# Interface replacements in a minibinder against a cupin family protein

The target is a quercetin dioxygenase-like cupin family protein from Actinomycetes.

Target sequence: MPEIPKLTHVVIDTVETSDIAPGIVRRGLPGGALAARAFDFAPGTTWPEPDHHATDELIYVAEGELLDNGQTFPAGSFLHYHPGSVHQPGTRTGTRILVFSLPHPTPAT

Starting binder sequence: DDFEFIEEEGDLRDVDLEEFDQDFNFRFDERRNIVILTFFQKGRRYRLIFRPRRRGLTQEEAYRRHAEVHEQARRIIRRARRRRR

Here is the predicted structure of the unmutated complex.
């Protein structure tokens, strides 16, 4: 087997969760140079505060629906939040979203 | 440094730095001339507040400088994590 794998595969449901807020959990996903993660929102939950983004963020609504800025985005929606955008996503019936962004830059140590 | 660290919320010794590097909210409050970094881990809210040394920054200018604030926040968190509870 190669010492450096060409593929990393995970089943999202098996990834360890970390708590964000009541009813909202995060799963870190392999993304290489990208930050990739899944968030699961229980029915009737909303991100705790408005989320201000300094950089591009991509969101795919994998299950259920996402409520944001007075709009409802069904499963299958792909969203691009531009730099400087503000959102506070939530859900009425529950949702899973996948979120992708460039990681915040860090200096070499 | 062009930003002065002025306040923290939450026990920074508990912060997972890798998760922080991927997930924090950057907000510039132009009226108060402060930058607020907010993030959530382990069901808790954390904040780091900075003041730009230069007055009169616009939202666009502040966002262009977010990497500097991120770097300062990382150093603050790393230092806190080295302390015993």
């Amino acid at each position: 087997m190669p010492e450096i794998p060409k593929l990393t595969h995970v089943v999202i449901d098996t990834v360890e969760t970390s708590d964000i807020a009541p009813g909202i959990v995060r799963r870190g996903l392999p993304g290489g140079a990208l930050a990739a993660r899944a968030f699961d929102f229980a029915p009737g939950t909303t991100w705790p505060e408005p989320d201000h983004h300094a950089t591009d963020e991509l969101i795919y609504v994998a299950e259920g629906e996402l409520l944001d800025n007075g709009q409802t985005f069904p499963a299958g929606s792909f969203l691009h939040y531009h730099p400087g955008s503000v959102h506070q996503p939530g859900t009425r019936t529950g949702t899973r979203i996948l979120v992708f962004s460039l990681p915040h830059p860090t200096p070499a140590t | 440094d062009d930003f002065e660290f002025i306040e923290e919320e939450g026990d920074l010794r508990d912060v997972d730095l890798e998760e922080f590097d991927q997930d924090f909210n950057f907000r510039f409050d132009e009226r108060r001339n402060i930058v607020i970094l907010t993030f959530f881990q382990k069901g808790r809210r954390y904040r780091l507040i900075f003041r730009p040394r230069r007055r009169g920054l616009t939202q666009e200018e502040a966002y262009r400088r977010h990497a500097e604030v991120h770097e300062q926040a990382r150093r603050i968190i790393r230092r806190a994590r080295r302390r015993r509870r």

All structures here are predicted, and every judgement of binding is computed from them rather than measured.

## The binder's sheet and second helix

Round 1 makes two replacements in the binder, F40R and R45N, and the predicted grip on the target loosens sharply. In the starting design, F40 on the third strand rests against target I20, P48 and E49, while R45 on the fourth forms a salt bridge with that same E49. The variant cannot be placed reliably on the target. Losing either the aromatic packing or the charge pair could be responsible. The starting design remains the incumbent, the best design so far and the basis of each round until a variant surpasses it.

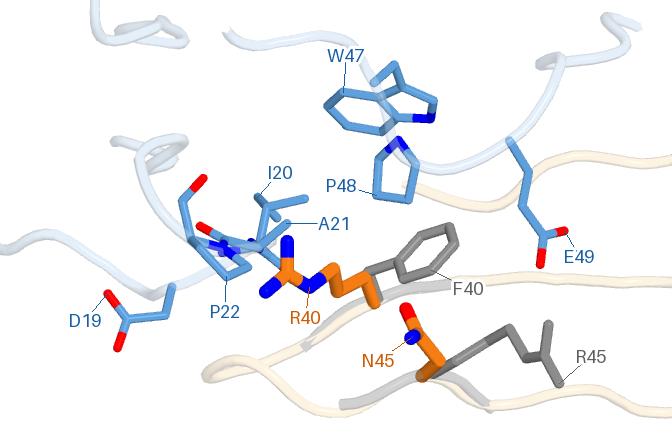
F40R and R45N, laid onto the earlier design's pose near target I20, P48 and E49, with old side chains gray, new ones orange and target residues blue. Throughout, dashed lines are the polar contacts of just the one model drawn; some don't hold up in repeat predictions, and the text doesn't count them.

For Q41G with Y63Q, in round 2, the computed binding verdict is steady. Binder position 41 only grazes target D19 with either residue. Y63, on the second helix, lies against target A54 and G84, whereas glutamine merely brushes P83 and G84. Elsewhere, binder E19 gains a salt bridge with target R26, and binder D23 loses its packing against target R37. The tyrosine ring seems dispensable, but neither replacement is kept.

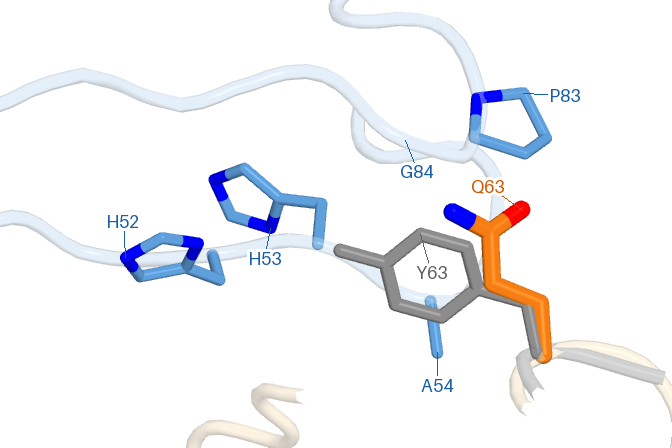
Y63Q beside target A54, P83 and G84.

Round 3 tries F40W, whose modelled interface is likely worse than the incumbent's. Tryptophan retains the phenylalanine's partners and adds target W47. However, binder E19 stops packing against target R26, and binder D23 loses both its packing and its salt bridge with target R37. The larger ring may shift the binder enough to disturb these other contacts, and F40 stays.

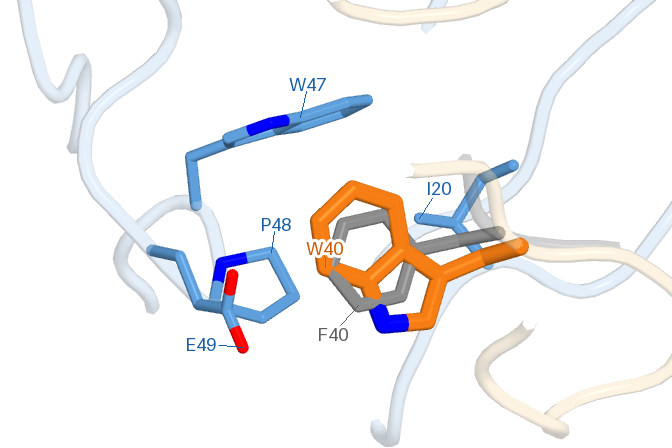
F40W among target I20, W47, P48 and E49.

In round 4, the variant carrying R27Q and G43P behaves in prediction as a severely compromised binder. In the incumbent, R27 leans on target H52, and the loop residue G43 shares a backbone hydrogen bond with target D19. No dependable arrangement emerges for the variant, which is dropped. Proline restricts the backbone and could distort the loop, although its effect cannot be separated from that of R27Q.

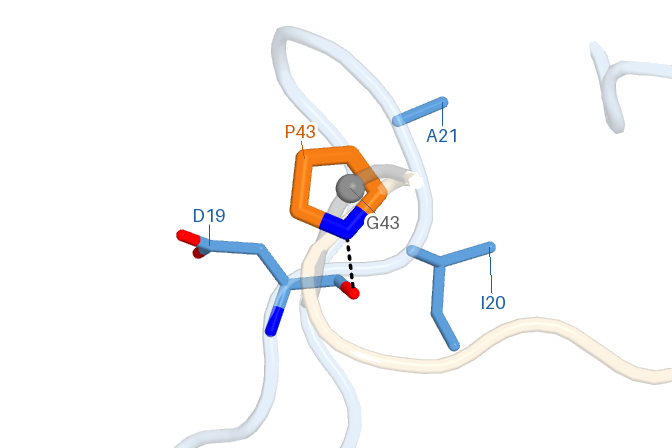
G43P beside target D19, I20 and A21.

## Around target H104

With H70F in place in round 5, the binder is expected to bind the target worse. H70, on the second helix, packs against target H104 and hydrogen-bonds to the backbone of target P105. Phenylalanine keeps only a glancing contact with P105, suggesting that a wholly nonpolar ring sits poorly here. Binder N25 also trades its hydrogen bond with target D51 for one to the backbone of target P50. The histidine is retained.

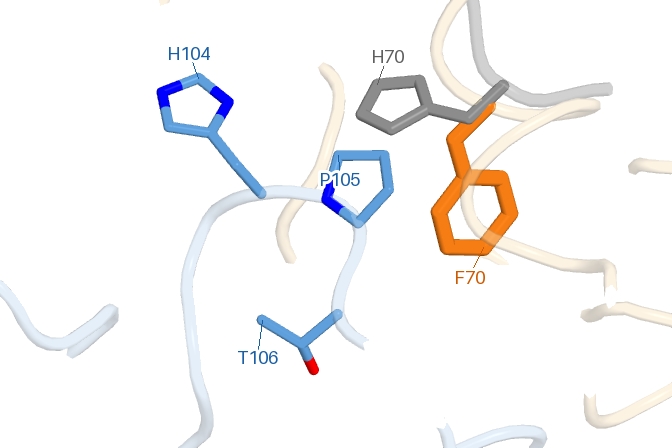
H70F near target H104, P105 and T106.

Round 6 introduces F24I, and the modelled grip loosens. The binder's loop phenylalanine rests on target H104, while isoleucine scarcely reaches target H52. Its neighbours rearrange: Q22 loses a backbone hydrogen bond to target R37, D23 packs against target F39 instead of R26, and N25 exchanges its bond to target D51 for one to the P50 backbone. The cost may lie in this wider disturbance, and the replacement is set aside.

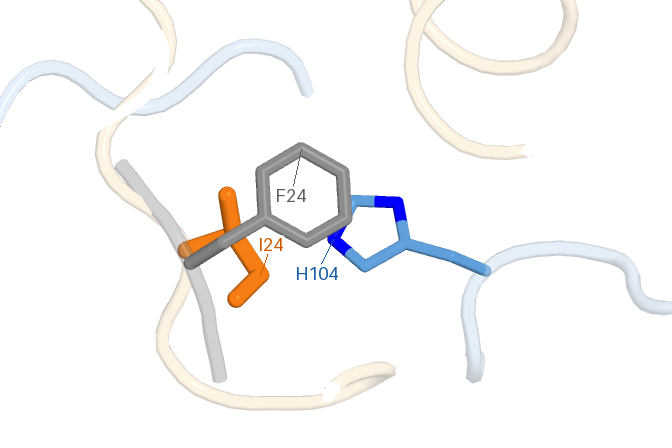
F24I next to target H104.

The predicted verdict for H70Y, in round 7, is essentially unchanged binding. Tyrosine lacks the histidine's hydrogen bond to the target backbone but packs against both H104 and P105 of the target. Read alongside H70F, this suggests that contact with H104 matters more than that particular bond. With no gain, the incumbent stands.

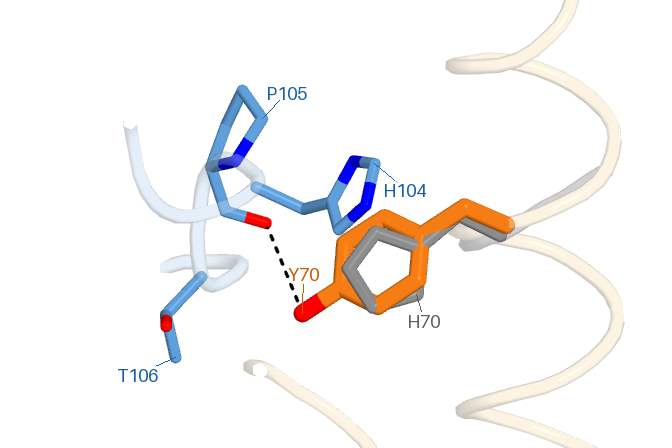
H70Y near target H104, P105 and T106.

## Target E49 and the stretch from D19 to P22

Round 8 tests R45Y, and its computed interface is likely far worse than the incumbent's. Tyrosine cannot reproduce the arginine's salt bridge with target E49, and the variant finds no trustworthy docking position. Because this replacement comes alone, it points to R45 as an anchor, probably through its positive charge, and offers a possible explanation for round 1. R45 stays.

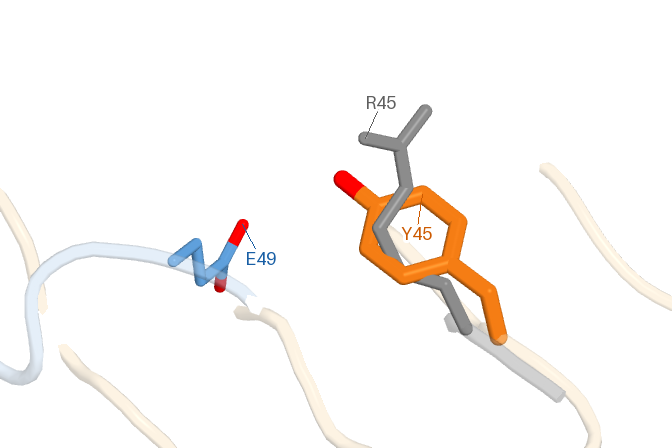
R45Y beside target E49.

In round 9, variant G43L behaves as an improved binder in the prediction. The glycine's backbone hydrogen bond with target D19 gives way to leucine packing against target D19, A21 and P22. A hydrophobic side chain presumably covers the alanine and proline surface that glycine cannot reach. G43L is carried forward in the new incumbent.

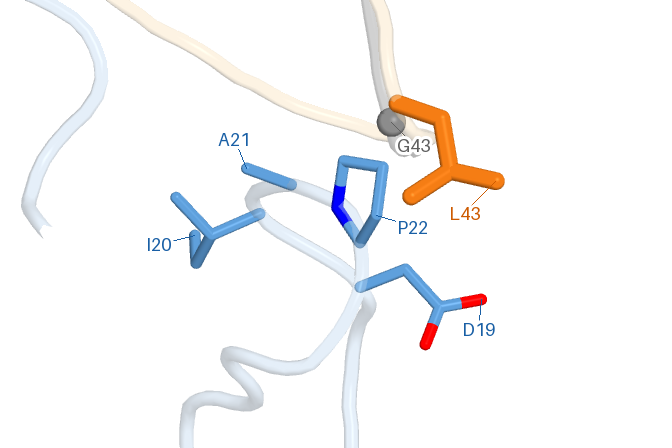
G43L alongside target D19, I20, A21 and P22.

## Target R26 and R37 and the strand at H52

With D23W and Y63H in place in round 10, the binder is predicted to bind far worse. Binder D23 normally forms salt bridges with target R26 and R37, and binder Y63 lies against target A54 and G84. The variant has no reliable pose and is discarded. Since position 63 tolerates glutamine in round 2, the likelier cause is a bulky neutral ring replacing the carboxylate between two arginines.

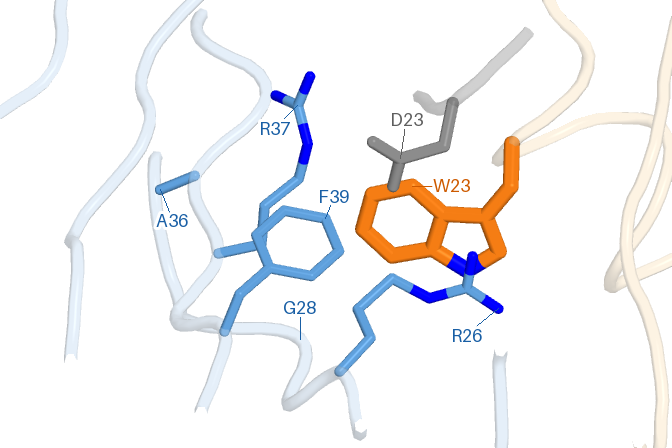
D23W near target R26, R37 and F39.

Round 11 combines E19Y with A67L, and the computed grip slackens greatly. E19, on the binder's first helix, hydrogen-bonds to target S18 and packs against target R26. Tyrosine keeps the R26 contact and reaches target I20, but gives up the bond and the negative charge. At binder position 67, leucine contacts target P105 where the incumbent's alanine contacts H104. Either lost polar complementarity or added bulk could be at fault, and neither replacement is kept.

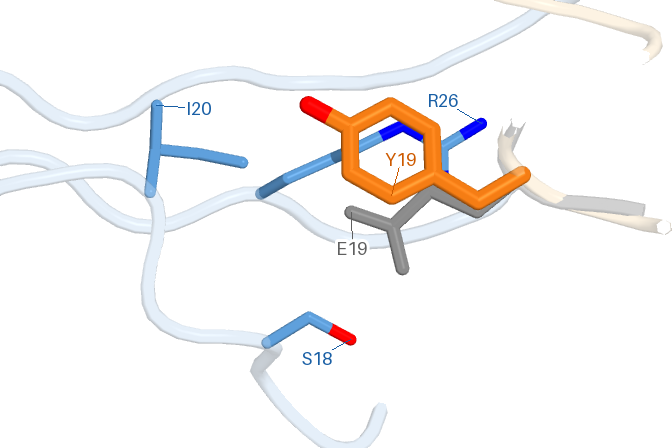
E19Y near target S18, I20 and R26.

For N25F with A67K, in round 12, the modelled verdict is worsened binding. N25, on the binder's second strand, packs against target D51 and H52, hydrogen-bonding to the former and to the backbone of the latter. Phenylalanine offers only packing, against target W47 and D51, while the new lysine preserves the contact with target H104. The missing hydrogen bonds are a plausible cause, though not an isolated one. The incumbent is unchanged.

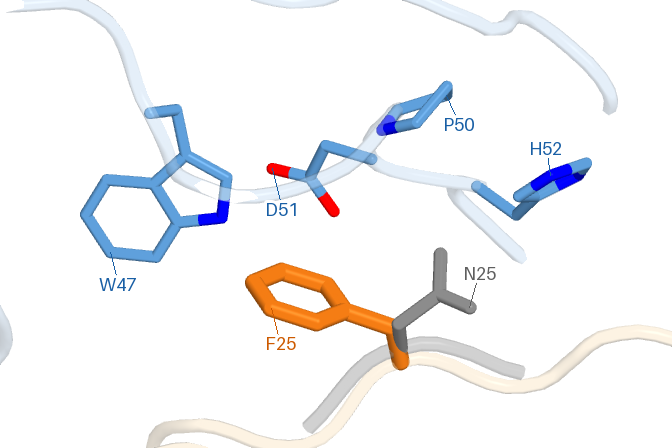
N25F among target W47, P50, D51 and H52.

Round 13 pairs F24V with Y63N, giving a predicted interface likely better than the incumbent's. In the design carrying G43L, F24 already lacks a stable target contact, and valine makes none either. Asparagine gives up the tyrosine's packing against target A54 and G84. The contacts do not explain the gain, and neither replacement can be credited alone. Both join G43L in the incumbent.

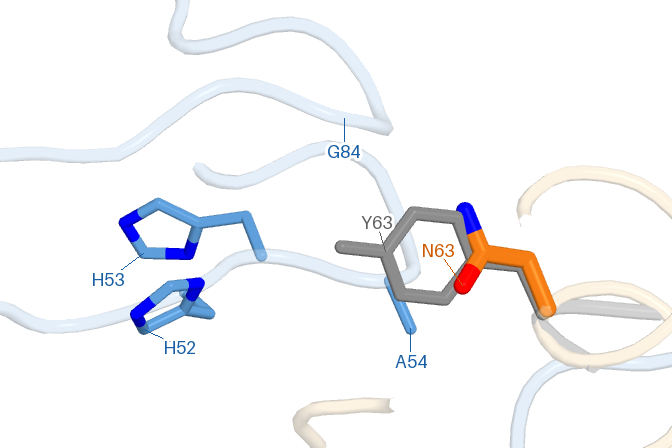
Y63N near target H52, A54 and G84.

Variant D23T, in round 14, is modelled as a badly compromised binder. Threonine settles against target F39, abandoning the aspartate's salt bridges with target R26 and R37. Binder Q22 leaves target A35, gaining a hydrogen bond to the A36 backbone and packing against R37, apparently without making up the loss. This single replacement supports a need for negative charge at position 23, and the aspartate stays.

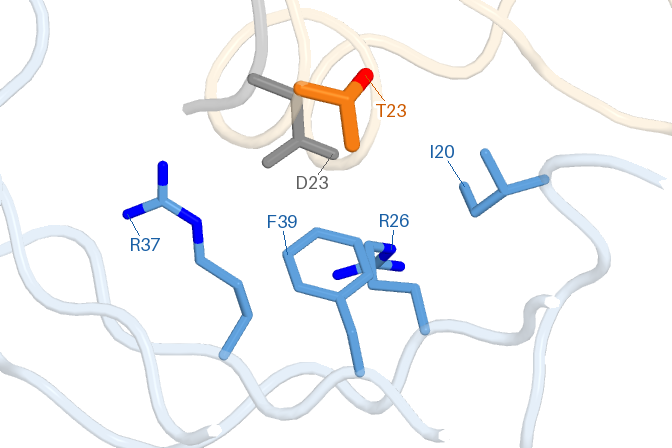
D23T among target I20, R26, R37 and F39.

With N25S in place in round 15, the binder is expected to bind the target better. Serine keeps the packing against target D51 and the hydrogen bond to the backbone of target H52, though it loses the bond to D51 and the packing against H52. Binder F26 gains a backbone hydrogen bond with H52, while binder D23 stops packing against target R26. A smaller polar residue may let the two strands pair more closely. N25S enters the incumbent.

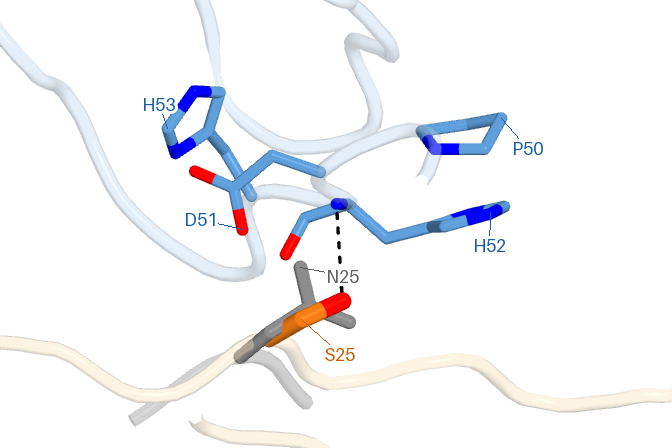
N25S beside target P50, D51, H52 and H53.

Round 16 introduces R27W, and the predicted grip neither tightens nor loosens. Tryptophan lies against target H52 just as arginine does, suggesting that this contact depends more on side-chain surface than on charge. The incumbent keeps R27.

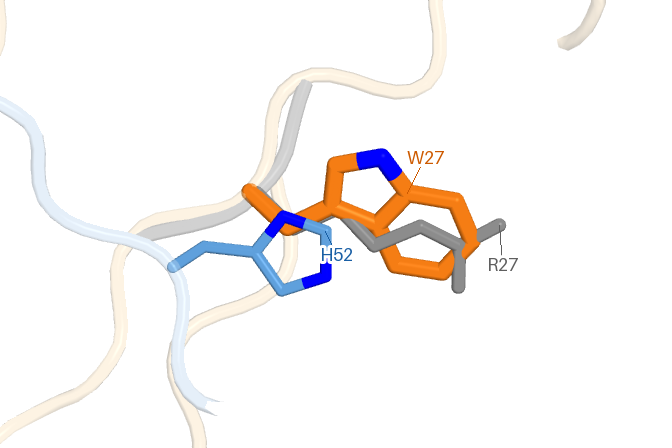
R27W next to target H52.

For D23K with H66T, in round 17, the computed verdict is greatly worsened binding. The incumbent's D23 bridges target R26 and R37, and its H66 packs against target A54 and T55. The variant cannot be positioned with confidence and is rejected. Repulsion between lysine and the two arginines would fit the other results at position 23, although H66T may contribute.

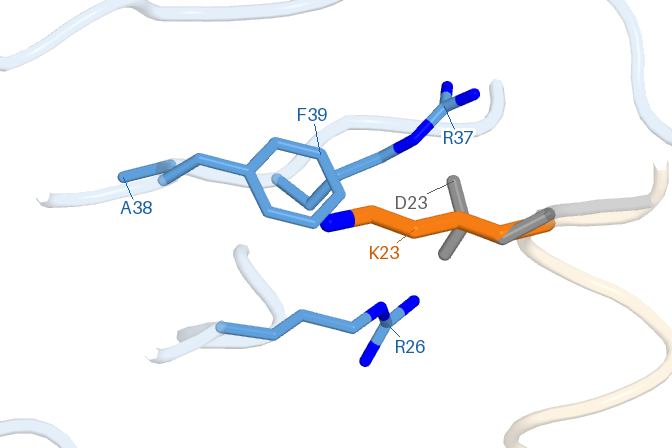
D23K, laid onto the earlier design's pose, near target R26, R37 and F39.

## The rim at target T106

Round 18 tests R74I, whose modelled interface is likely worse than the incumbent's. R74, on the binder's second helix, only skims target T106, and isoleucine makes no lasting contact. Binder D23 meanwhile regains its packing against target R26. These small changes do not account for the decline, and the replacement is not kept.

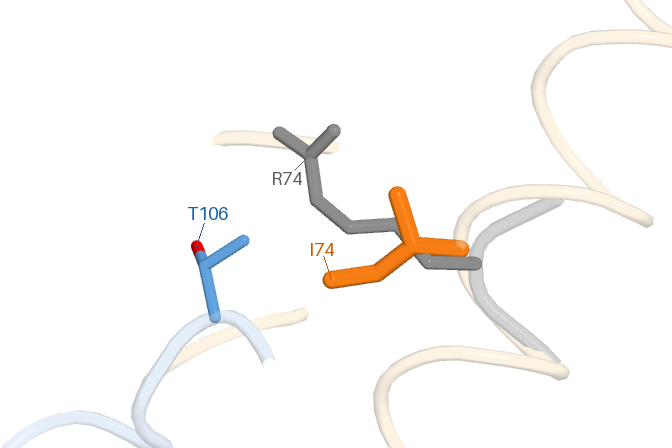
R74I near target T106.

## The interface as a whole

The best design carries F24V, N25S, G43L and Y63N. It is predicted to bind far better than the starting design, and its interface is modelled with confidence.

Final binder sequence: DDFEFIEEEGDLRDVDLEEFDQDVSFRFDERRNIVILTFFQKLRRYRLIFRPRRRGLTQEEANRRHAEVHEQARRIIRRARRRRR

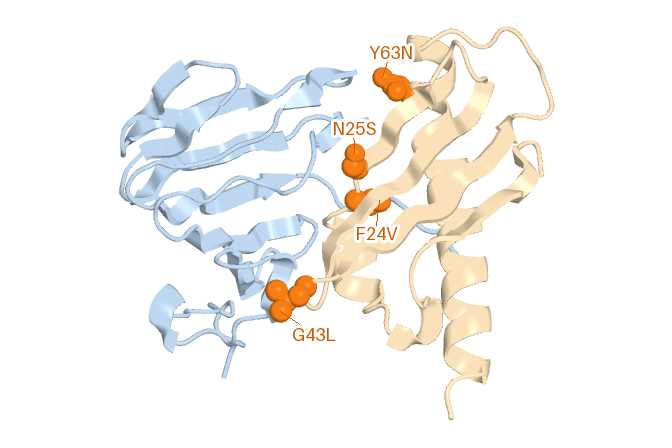
The whole final complex, with the target pale blue, the binder pale orange and side chains that differ from the start as orange spheres.

The predictions favor a binder with two charged anchors: an aspartate at 23 facing target R26 and R37, and an arginine at 45 facing target E49, accompanied by binder R47. They favor phenylalanine at 40 over target I20 and P48, and leucine at 43 over target A21 and P22. A small polar residue at 25 suits the backbone pairing of binder F26 with target H52, while position 27 accepts arginine or tryptophan. Position 70 needs a ring that stays against target H104, as histidine and tyrosine do. Valine at 24 and asparagine at 63 are favored as a pair, and the case for keeping binder E19, H66 and A67 likewise rests only on combined replacements.

The same predictions argue most strongly against removing the charge at binder position 23 or 45. They also disfavor tryptophan at 40, phenylalanine at 70, isoleucine at 74 and, in the starting design, isoleucine at 24. Proline at 43 and phenylalanine at 25 are suspect, although neither is tested alone.